The target is a WXG100 family type VII secretion target.

Target sequence: MGQVHATQEQLNAMAQRCEDTGQSIARGMAHLLDRIQSLGGAGFQGTANNALQDVSVQLNDGLTKIINALDELAGKMSNASKQYGQHDEDAAQEIRSAAASTGDSSVISILRG

Starting binder sequence: MIESLEKIAKKTFKKLLKKLAKMFEKFFERLKKIAPGQSDRVKYIIRQTKSETERLIRKLLSSA

Structure prediction before any mutation:
Amino acid sequence: MGQVHATQEQLNAMAQRCEDTGQSIARGMAHLLDRIQSLGGAGFQGTANNALQDVSVQLNDGLTKIINALDELAGKMSNASKQYGQHDEDAAQEIRSAAASTGDSSVISILRG
Amino acid sequence: MIESLEKIAKKTFKKLLKKLAKMFEKFFERLKKIAPGQSDRVKYIIRQTKSETERLIRKLLSSA
Repeated sequence: MGQVHATQEQLNAMAQRCEDTGQSIARGMAHLLDRIQSLGGAGFQGTANNALQDVSVQLNDGLTKIINALDELAGKMSNASKQYGQHDEDAAQEIRSAAASTGDSSVISILRG
Repeated sequence: MIESLEKIAKKTFKKLLKKLAKMFEKFFERLKKIAPGQSDRVKYIIRQTKSETERLIRKLLSSA
């Protein structure tokens, strides 16, 4: 059946979705930071301006961590997809090796063994 | 039973999006606390930024 290939396609699709999502967040973050600068220019005063800067730094840090986590998730799914393909190939190679080791028609001794 | 890798990936992806949504919620809550008595221009920018942010999050969550 195509169970392994369907899972690989689903993992690859999810990886692409994580990458697309990360790019969307990065663009939104740039726009948000521009809006935050406008708040400072719009007249935040004194300790309120200090609080605005503090909250903005915390937001920027958190957004960056989420973007990095999405990138890591995409990479892990791509690696998992590759392992599925290699695992099937490894199994086929072991089967071929067993048959080749007989050199003749002693397939039954392999199955016994 | 062990969950499929796809289901684990979807759960992790949704978890990250929920963290993103919560971070913005906290940001706007704090912004409202530190901007009392601000001008109409400041209130407008905050409203616009919040609306745009909520649209982005809804779009991301609806594709999950």

Nothing here is measured: every structure and every outcome is a computed prediction.

According to the prediction, the variant with R30E, L31W and E52D binds about as well as the starting design, which remains the template. In the binder's first helix, E30 still touches target V55 but gives up the arginine's salt bridge to target D54 and hydrogen bond to Q58. Next door, L31 only grazes target L52, whereas the larger W31 reaches I36, L39, F44 and L52. Position 52, in the second helix, makes no lasting contact either way. New hydrophobic packing may offset the lost polar bonds.

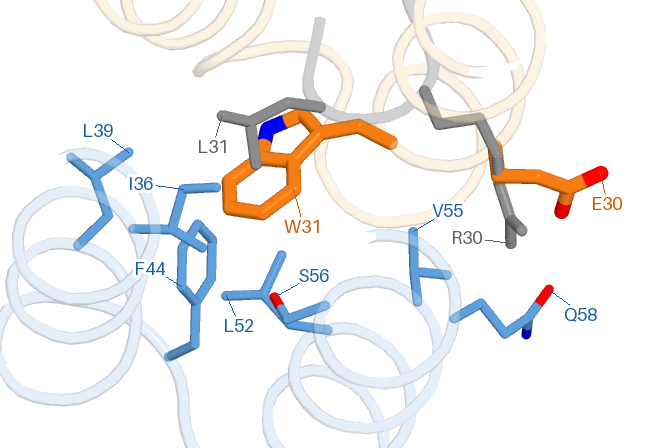
L31W and R30E near target I36, L39, F44, L52, V55 and Q58, with old side chains gray, new ones orange and target residues blue. Dashes in these pictures mark polar contacts in a single prediction; the text follows the consensus of the predictions, so the two can differ.

The first-helix changes E6K and F13H leave the binder no better or worse at holding the target, as modelled. F13 lies against target M14, C18, L70 and L73, while the smaller, more polar histidine only brushes the last three. K6 picks up target M14, which may compensate.

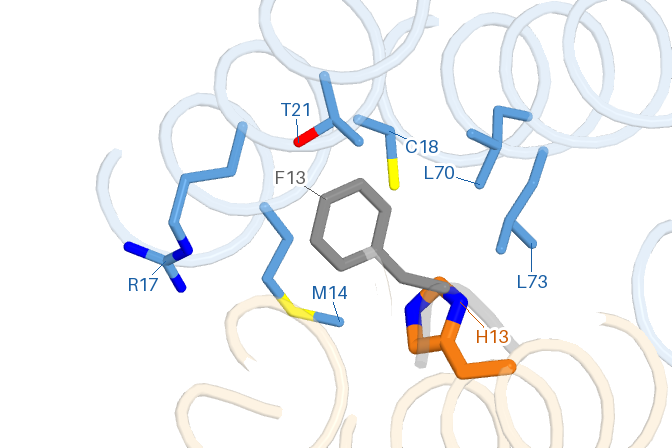
F13H beside target M14, C18, L70 and L73.

The expectation is that K10L, L16E and Q38S together weaken binding greatly. No reliable placement emerges for this variant. In the template, K10 has no regular partner, loop residue Q38 touches target F44, and first-helix L16 rests against target A69 and L70. Burying a charge on that nonpolar patch is costly, so L16E is the likeliest cause, though it is not tested alone.

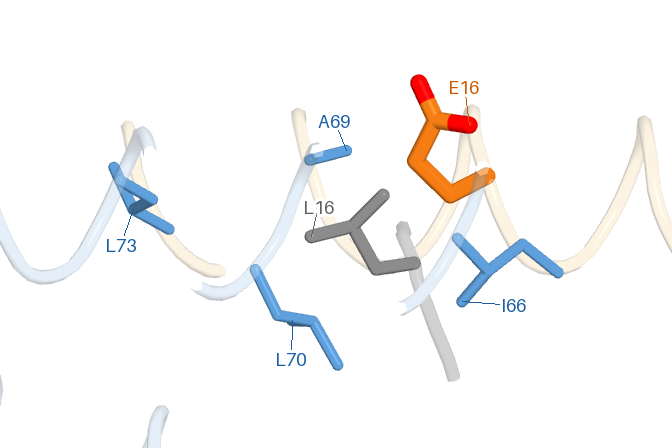
L16E with target I66, A69, L70 and L73.

Basically, F24A, V42F and I46V push predicted binding far downward. The complex is too uncertain to read new contacts from. Alanine removes the first-helix ring that meets target L59, and phenylalanine adds bulk where second-helix V42 fits against target L39 and F44. I46 has no consistent contact here. A cavity, crowding or both could be responsible.

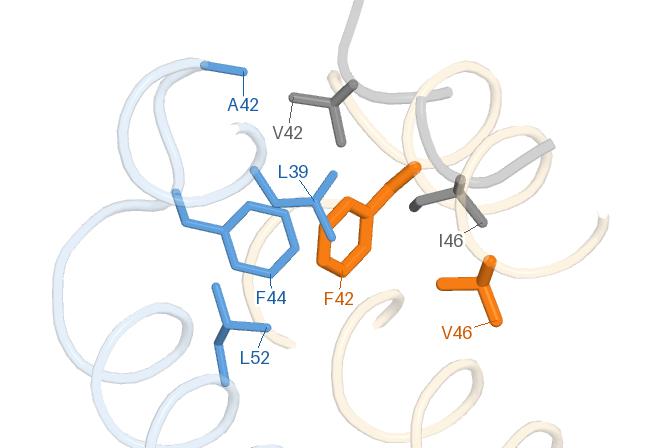
V42F and I46V near target L39, F44 and L52, with the variant laid onto the earlier design's pose.

The E6K, L16V, E52A variant is predicted to bind worse than the template. V16 keeps target L70 but loses A69, and the binder moves, parting A35 from target F44 and I45 from target R35. K6 hydrogen-bonds to target Q10, and position 52 stays unengaged. Since E6K also appears in a neutral variant, suspicion falls on valine, which is shorter than leucine and less suited to a helix.

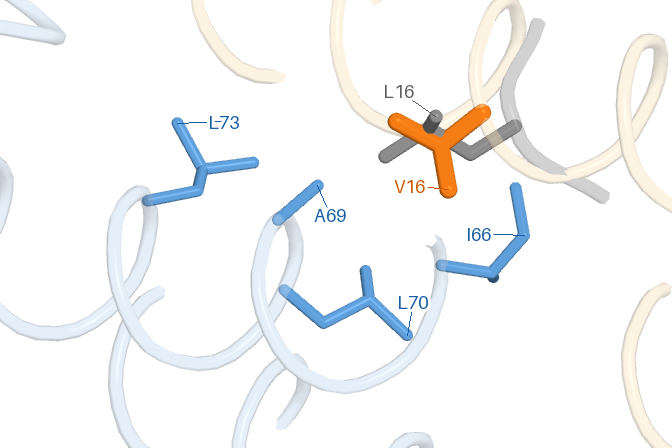
L16V with target I66, A69, L70 and L73.

With F13R, L31A and S63N, the binder's modelled hold on the target is about the same. R13 keeps target M14 and trades the ring's other contacts for a hydrogen bond to target T21. L31 and the C-terminal S63 have only faint contacts to lose. Elsewhere, binder F27 gains target L52 and S56, while I34, A35 and L60 lose partners. Position 13 appears to tolerate polar side chains.

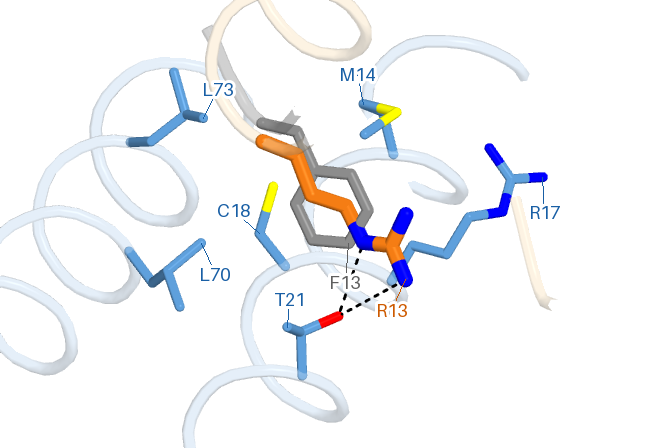
F13R among target M14, C18, T21, L70 and L73.

I8E and K18R, both in the first helix, are expected to strengthen binding. I8 has no regular partner, but glutamate in its place forms a salt bridge with target K76. Position 18 stays off the interface. Replacing an idle hydrophobic group with a complementary charge plausibly explains the gain, although the changes are not separated. This variant becomes the template.

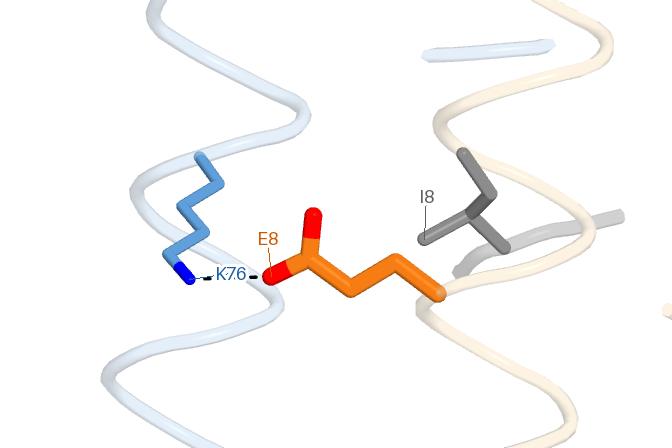
I8E and target K76.

L20A and I45L move predicted binding essentially nowhere. A20 still touches target I66, and second-helix position 45 switches from target R35 to L39. The binder also settles differently: I2 meets target Y84, A9 moves from target L73 to M77, F13 leaves L73, and the E8 salt bridge opens. These exchanges seem to balance.

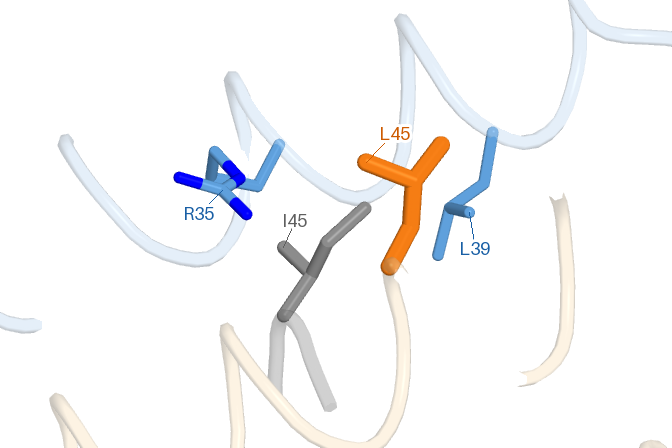
I45L near target R35 and L39, with the old binder laid onto the new pose.

According to the prediction, the M23T, I46V variant binds worse than the template. In the first helix, T23 retains methionine's contacts with target G62 and L63. In this template I46 reaches target L32 and L59, but the shorter valine merely skims L39. The binder slides much as in the previous variant, so the lost hydrophobic reach at 46 is a more persuasive explanation than the movement.

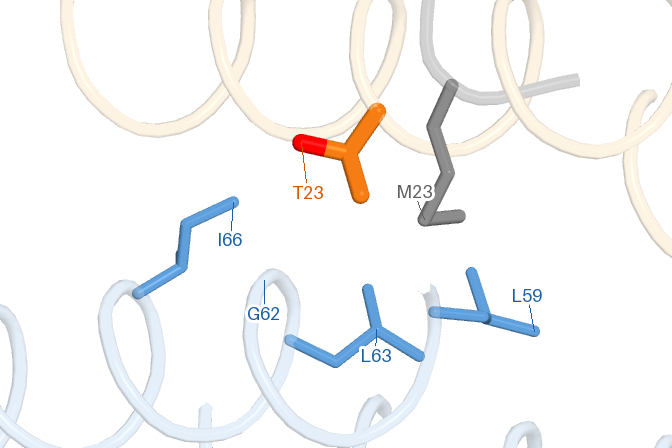
M23T beside target L59, G62, L63 and I66, with the old binder laid onto the new pose.

A9S and I45F make the binder much worse at holding the target in the model. S9 sits against target M77 instead of L73, and F45 touches target L39 as well as R35. As the binder repositions, L16 loses target I66 and the E8 salt bridge breaks. A hydroxyl in nonpolar surroundings or an oversized ring may be at fault, but the contacts do not settle it.

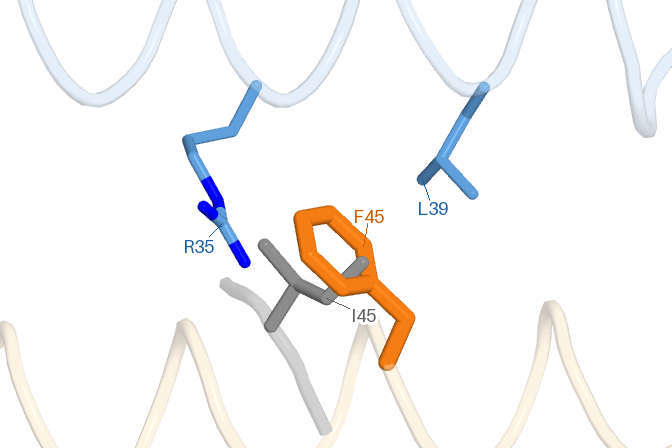
I45F near target R35 and L39, with the old binder laid onto the new pose.

The forecast is that L16A and I34V weaken binding sharply. The variant has no dependable binding position. Both changes trim first-helix side chains: L16 spans target I66, A69 and L70 in the template, and I34 covers target A51. Shortening them probably leaves gaps on these nonpolar surfaces.

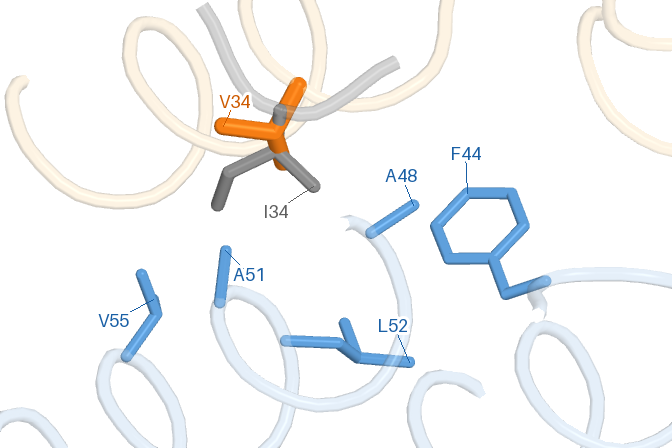
I34V with target F44, A48, A51, L52 and V55.

Basically, L16Y and F24M send computed binding steeply down. Y16 keeps target A69 and L70 and reaches L73, but loses I66, while M24 still meets target L59. The binder is displaced and the E8 salt bridge opens. Charged, smaller and now larger replacements for L16 all accompany losses, suggesting a site that fits leucine closely, though losing the ring at 24 could also matter.

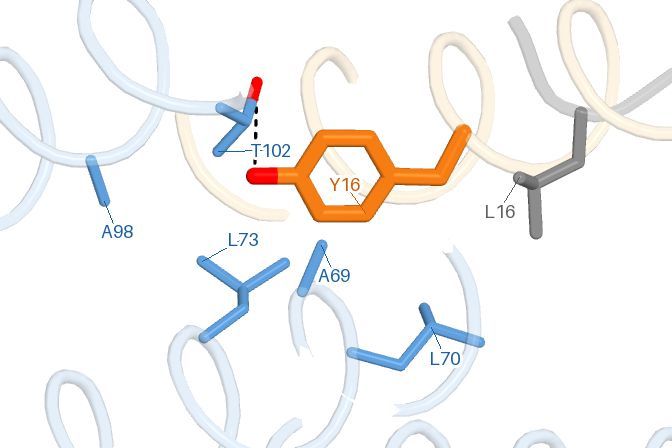
L16Y beside target A69, L70 and L73, with the old binder laid onto the new pose.

The A9E, K19G, R41I variant is predicted to bind far worse than the template. E9 puts a charge against hydrophobic target L73 and M77. K19 and R41 only graze target I66 and L39, respectively, but glycine at 19 may destabilize the first helix. The binder shifts, losing the links from E8 to target K76, L16 to I66 and Q48 to R35. Both polar replacements for A9 occur in large losses, hinting that it should stay small and nonpolar.

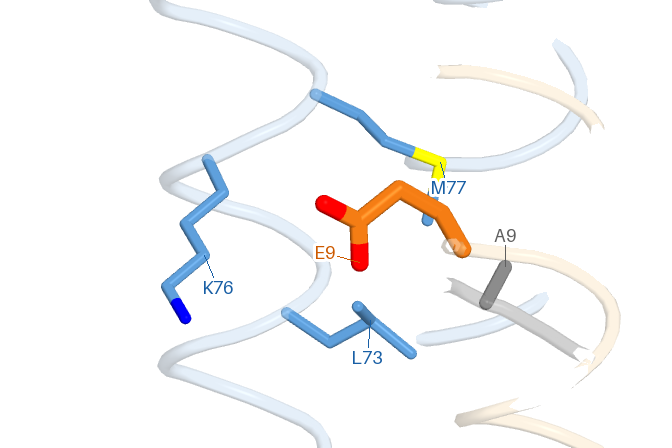
A9E with target L73, K76 and M77.

K19L, A35L and Q48E leave the binder's predicted grip roughly unchanged. L19 lies against target I66 and against T102, V107 and L111 near the target's C-terminus. Meanwhile, loop position 35 loses target F44, second-helix position 48 loses its hydrogen bond to target R35, and the binder moves enough to open the E8 salt bridge. The added hydrophobic contact may simply cancel these losses.

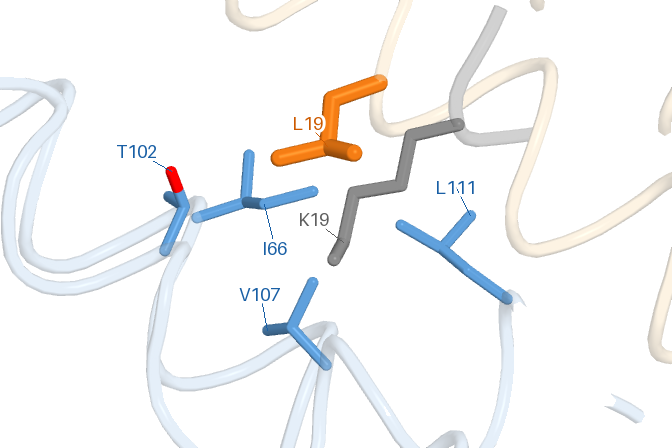
K19L near target I66, T102, V107 and L111, with the old binder laid onto the new pose.

The expectation is that L20H and I34V weaken binding severely. No trustworthy complex forms in the model. Alanine is tolerated at 20, so histidine's polar ring may be a poorer match for target I66 than a small nonpolar group. However, I34V, which shortens the side chain over target A51, is now shared by two large losses and could be responsible itself.

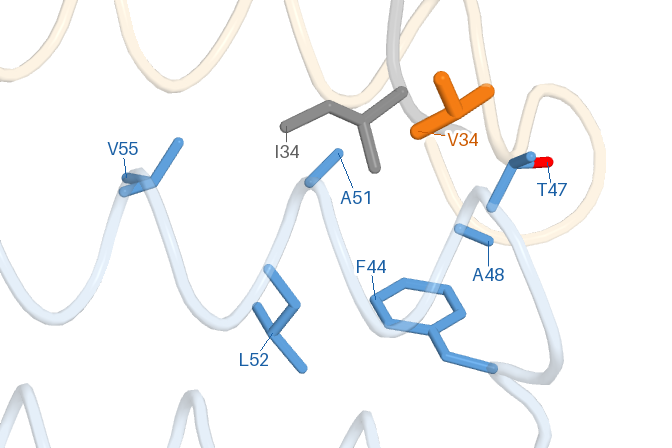
I34V among target F44, T47, A48, A51, L52 and V55.

M23T, F24Y and A35L push predicted binding upward. F24 touches only target L59, whereas Y24 extends across L32, L59 and L63. T23 keeps target G62 and L63, and position 35 lets go of target F44. The binder resettles, with I2 gaining target Y84, A9 moving to target M77 and the E8 salt bridge opening. M23T and A35L each appear earlier without a gain, so tyrosine's wider coverage is the likeliest contributor, though it may need its companions. All three changes enter the template.

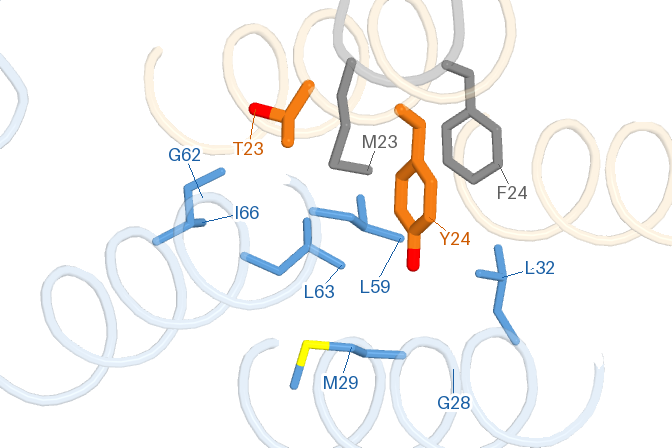
M23T and F24Y near target L32, L59, G62 and L63, with the old binder laid onto the new pose.

According to the prediction, the E8Q, K15R variant binds much like the template. Neither first-helix position has a lasting target contact before or after. With the salt bridge to target K76 already absent in this template, removing the charge at 8 apparently costs little. The template keeps E8 and K15.

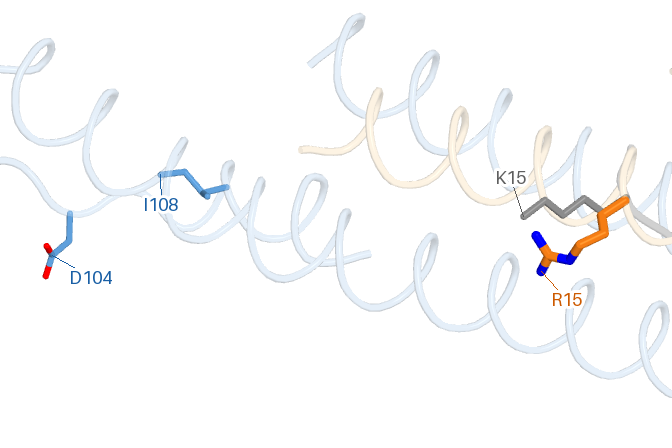
K15R with target D104 and I108.

I2L and Q38L make the binder better at holding the target, as computed. At the N-terminus, L2 keeps target T7 and exchanges Y84 for L11. In the loop, position 38 loses target F44. The binder shifts again, restoring the E8 salt bridge to target K76 and returning A9 and F13 to target L73. Leucine's different branching may favor this seating, though the loop change could contribute. Both changes are kept.

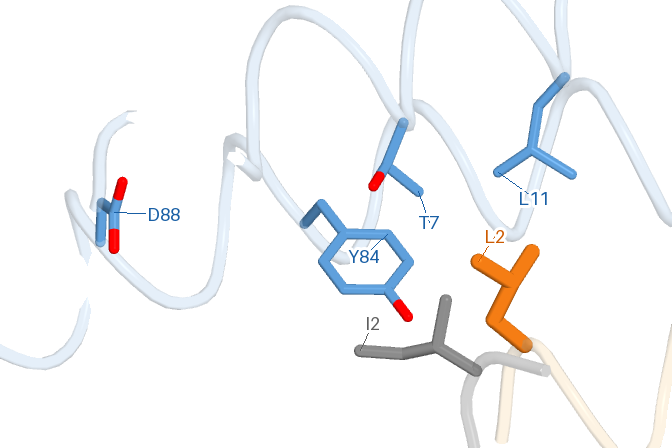
I2L near target T7, L11, Y84 and D88.

This last template is the best design overall. It carries I2L, I8E, K18R, M23T, F24Y, A35L and Q38L, has a confidently modelled interface, and is predicted to bind far better than the start.

Final binder sequence: MLESLEKEAKKTFKKLLRKLAKTYEKFFERLKKILPGLSDRVKYIIRQTKSETERLIRKLLSSA

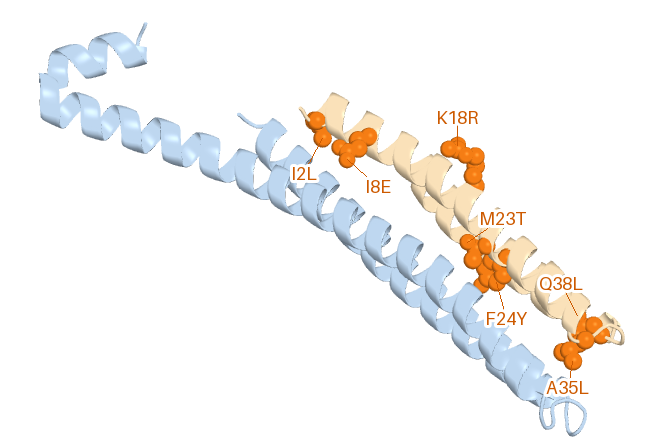
The final complex, with the target pale blue, the binder pale orange and side chains that differ from the start as orange spheres.

The predictions favor a binder that covers the target's long hydrophobic helical surface with closely fitted side chains. On the first helix, that means leucine at 2 against target T7 and L11, a small nonpolar A9 against L73, and L16 across I66, A69 and L70. Position 20 suits a nonpolar group against target I66. Aromatic Y24 covers target L59 and L63, F27 spans L33, I36, V55 and L59, and I34 meets A51 and V55. In the final model, loop residue L35 also reaches target F44 and A48. On the second helix, aliphatic V42, I45 and I46 cover the patch formed by target L32, I36 and L39. An acidic residue at binder position 8 appears useful when the binder sits so that it can pair with target K76. Positions 13, 30 and 31 seem more forgiving.

The predictions disfavor replacing L16, putting polar groups at 9 or 20, removing the ring at 24, shortening I34 or I46, placing bulky rings at 42 or 45, and introducing glycine mid-helix. Each of these warnings is inferred from variants with several changes, and the evidence is most consistent for keeping leucine at 16.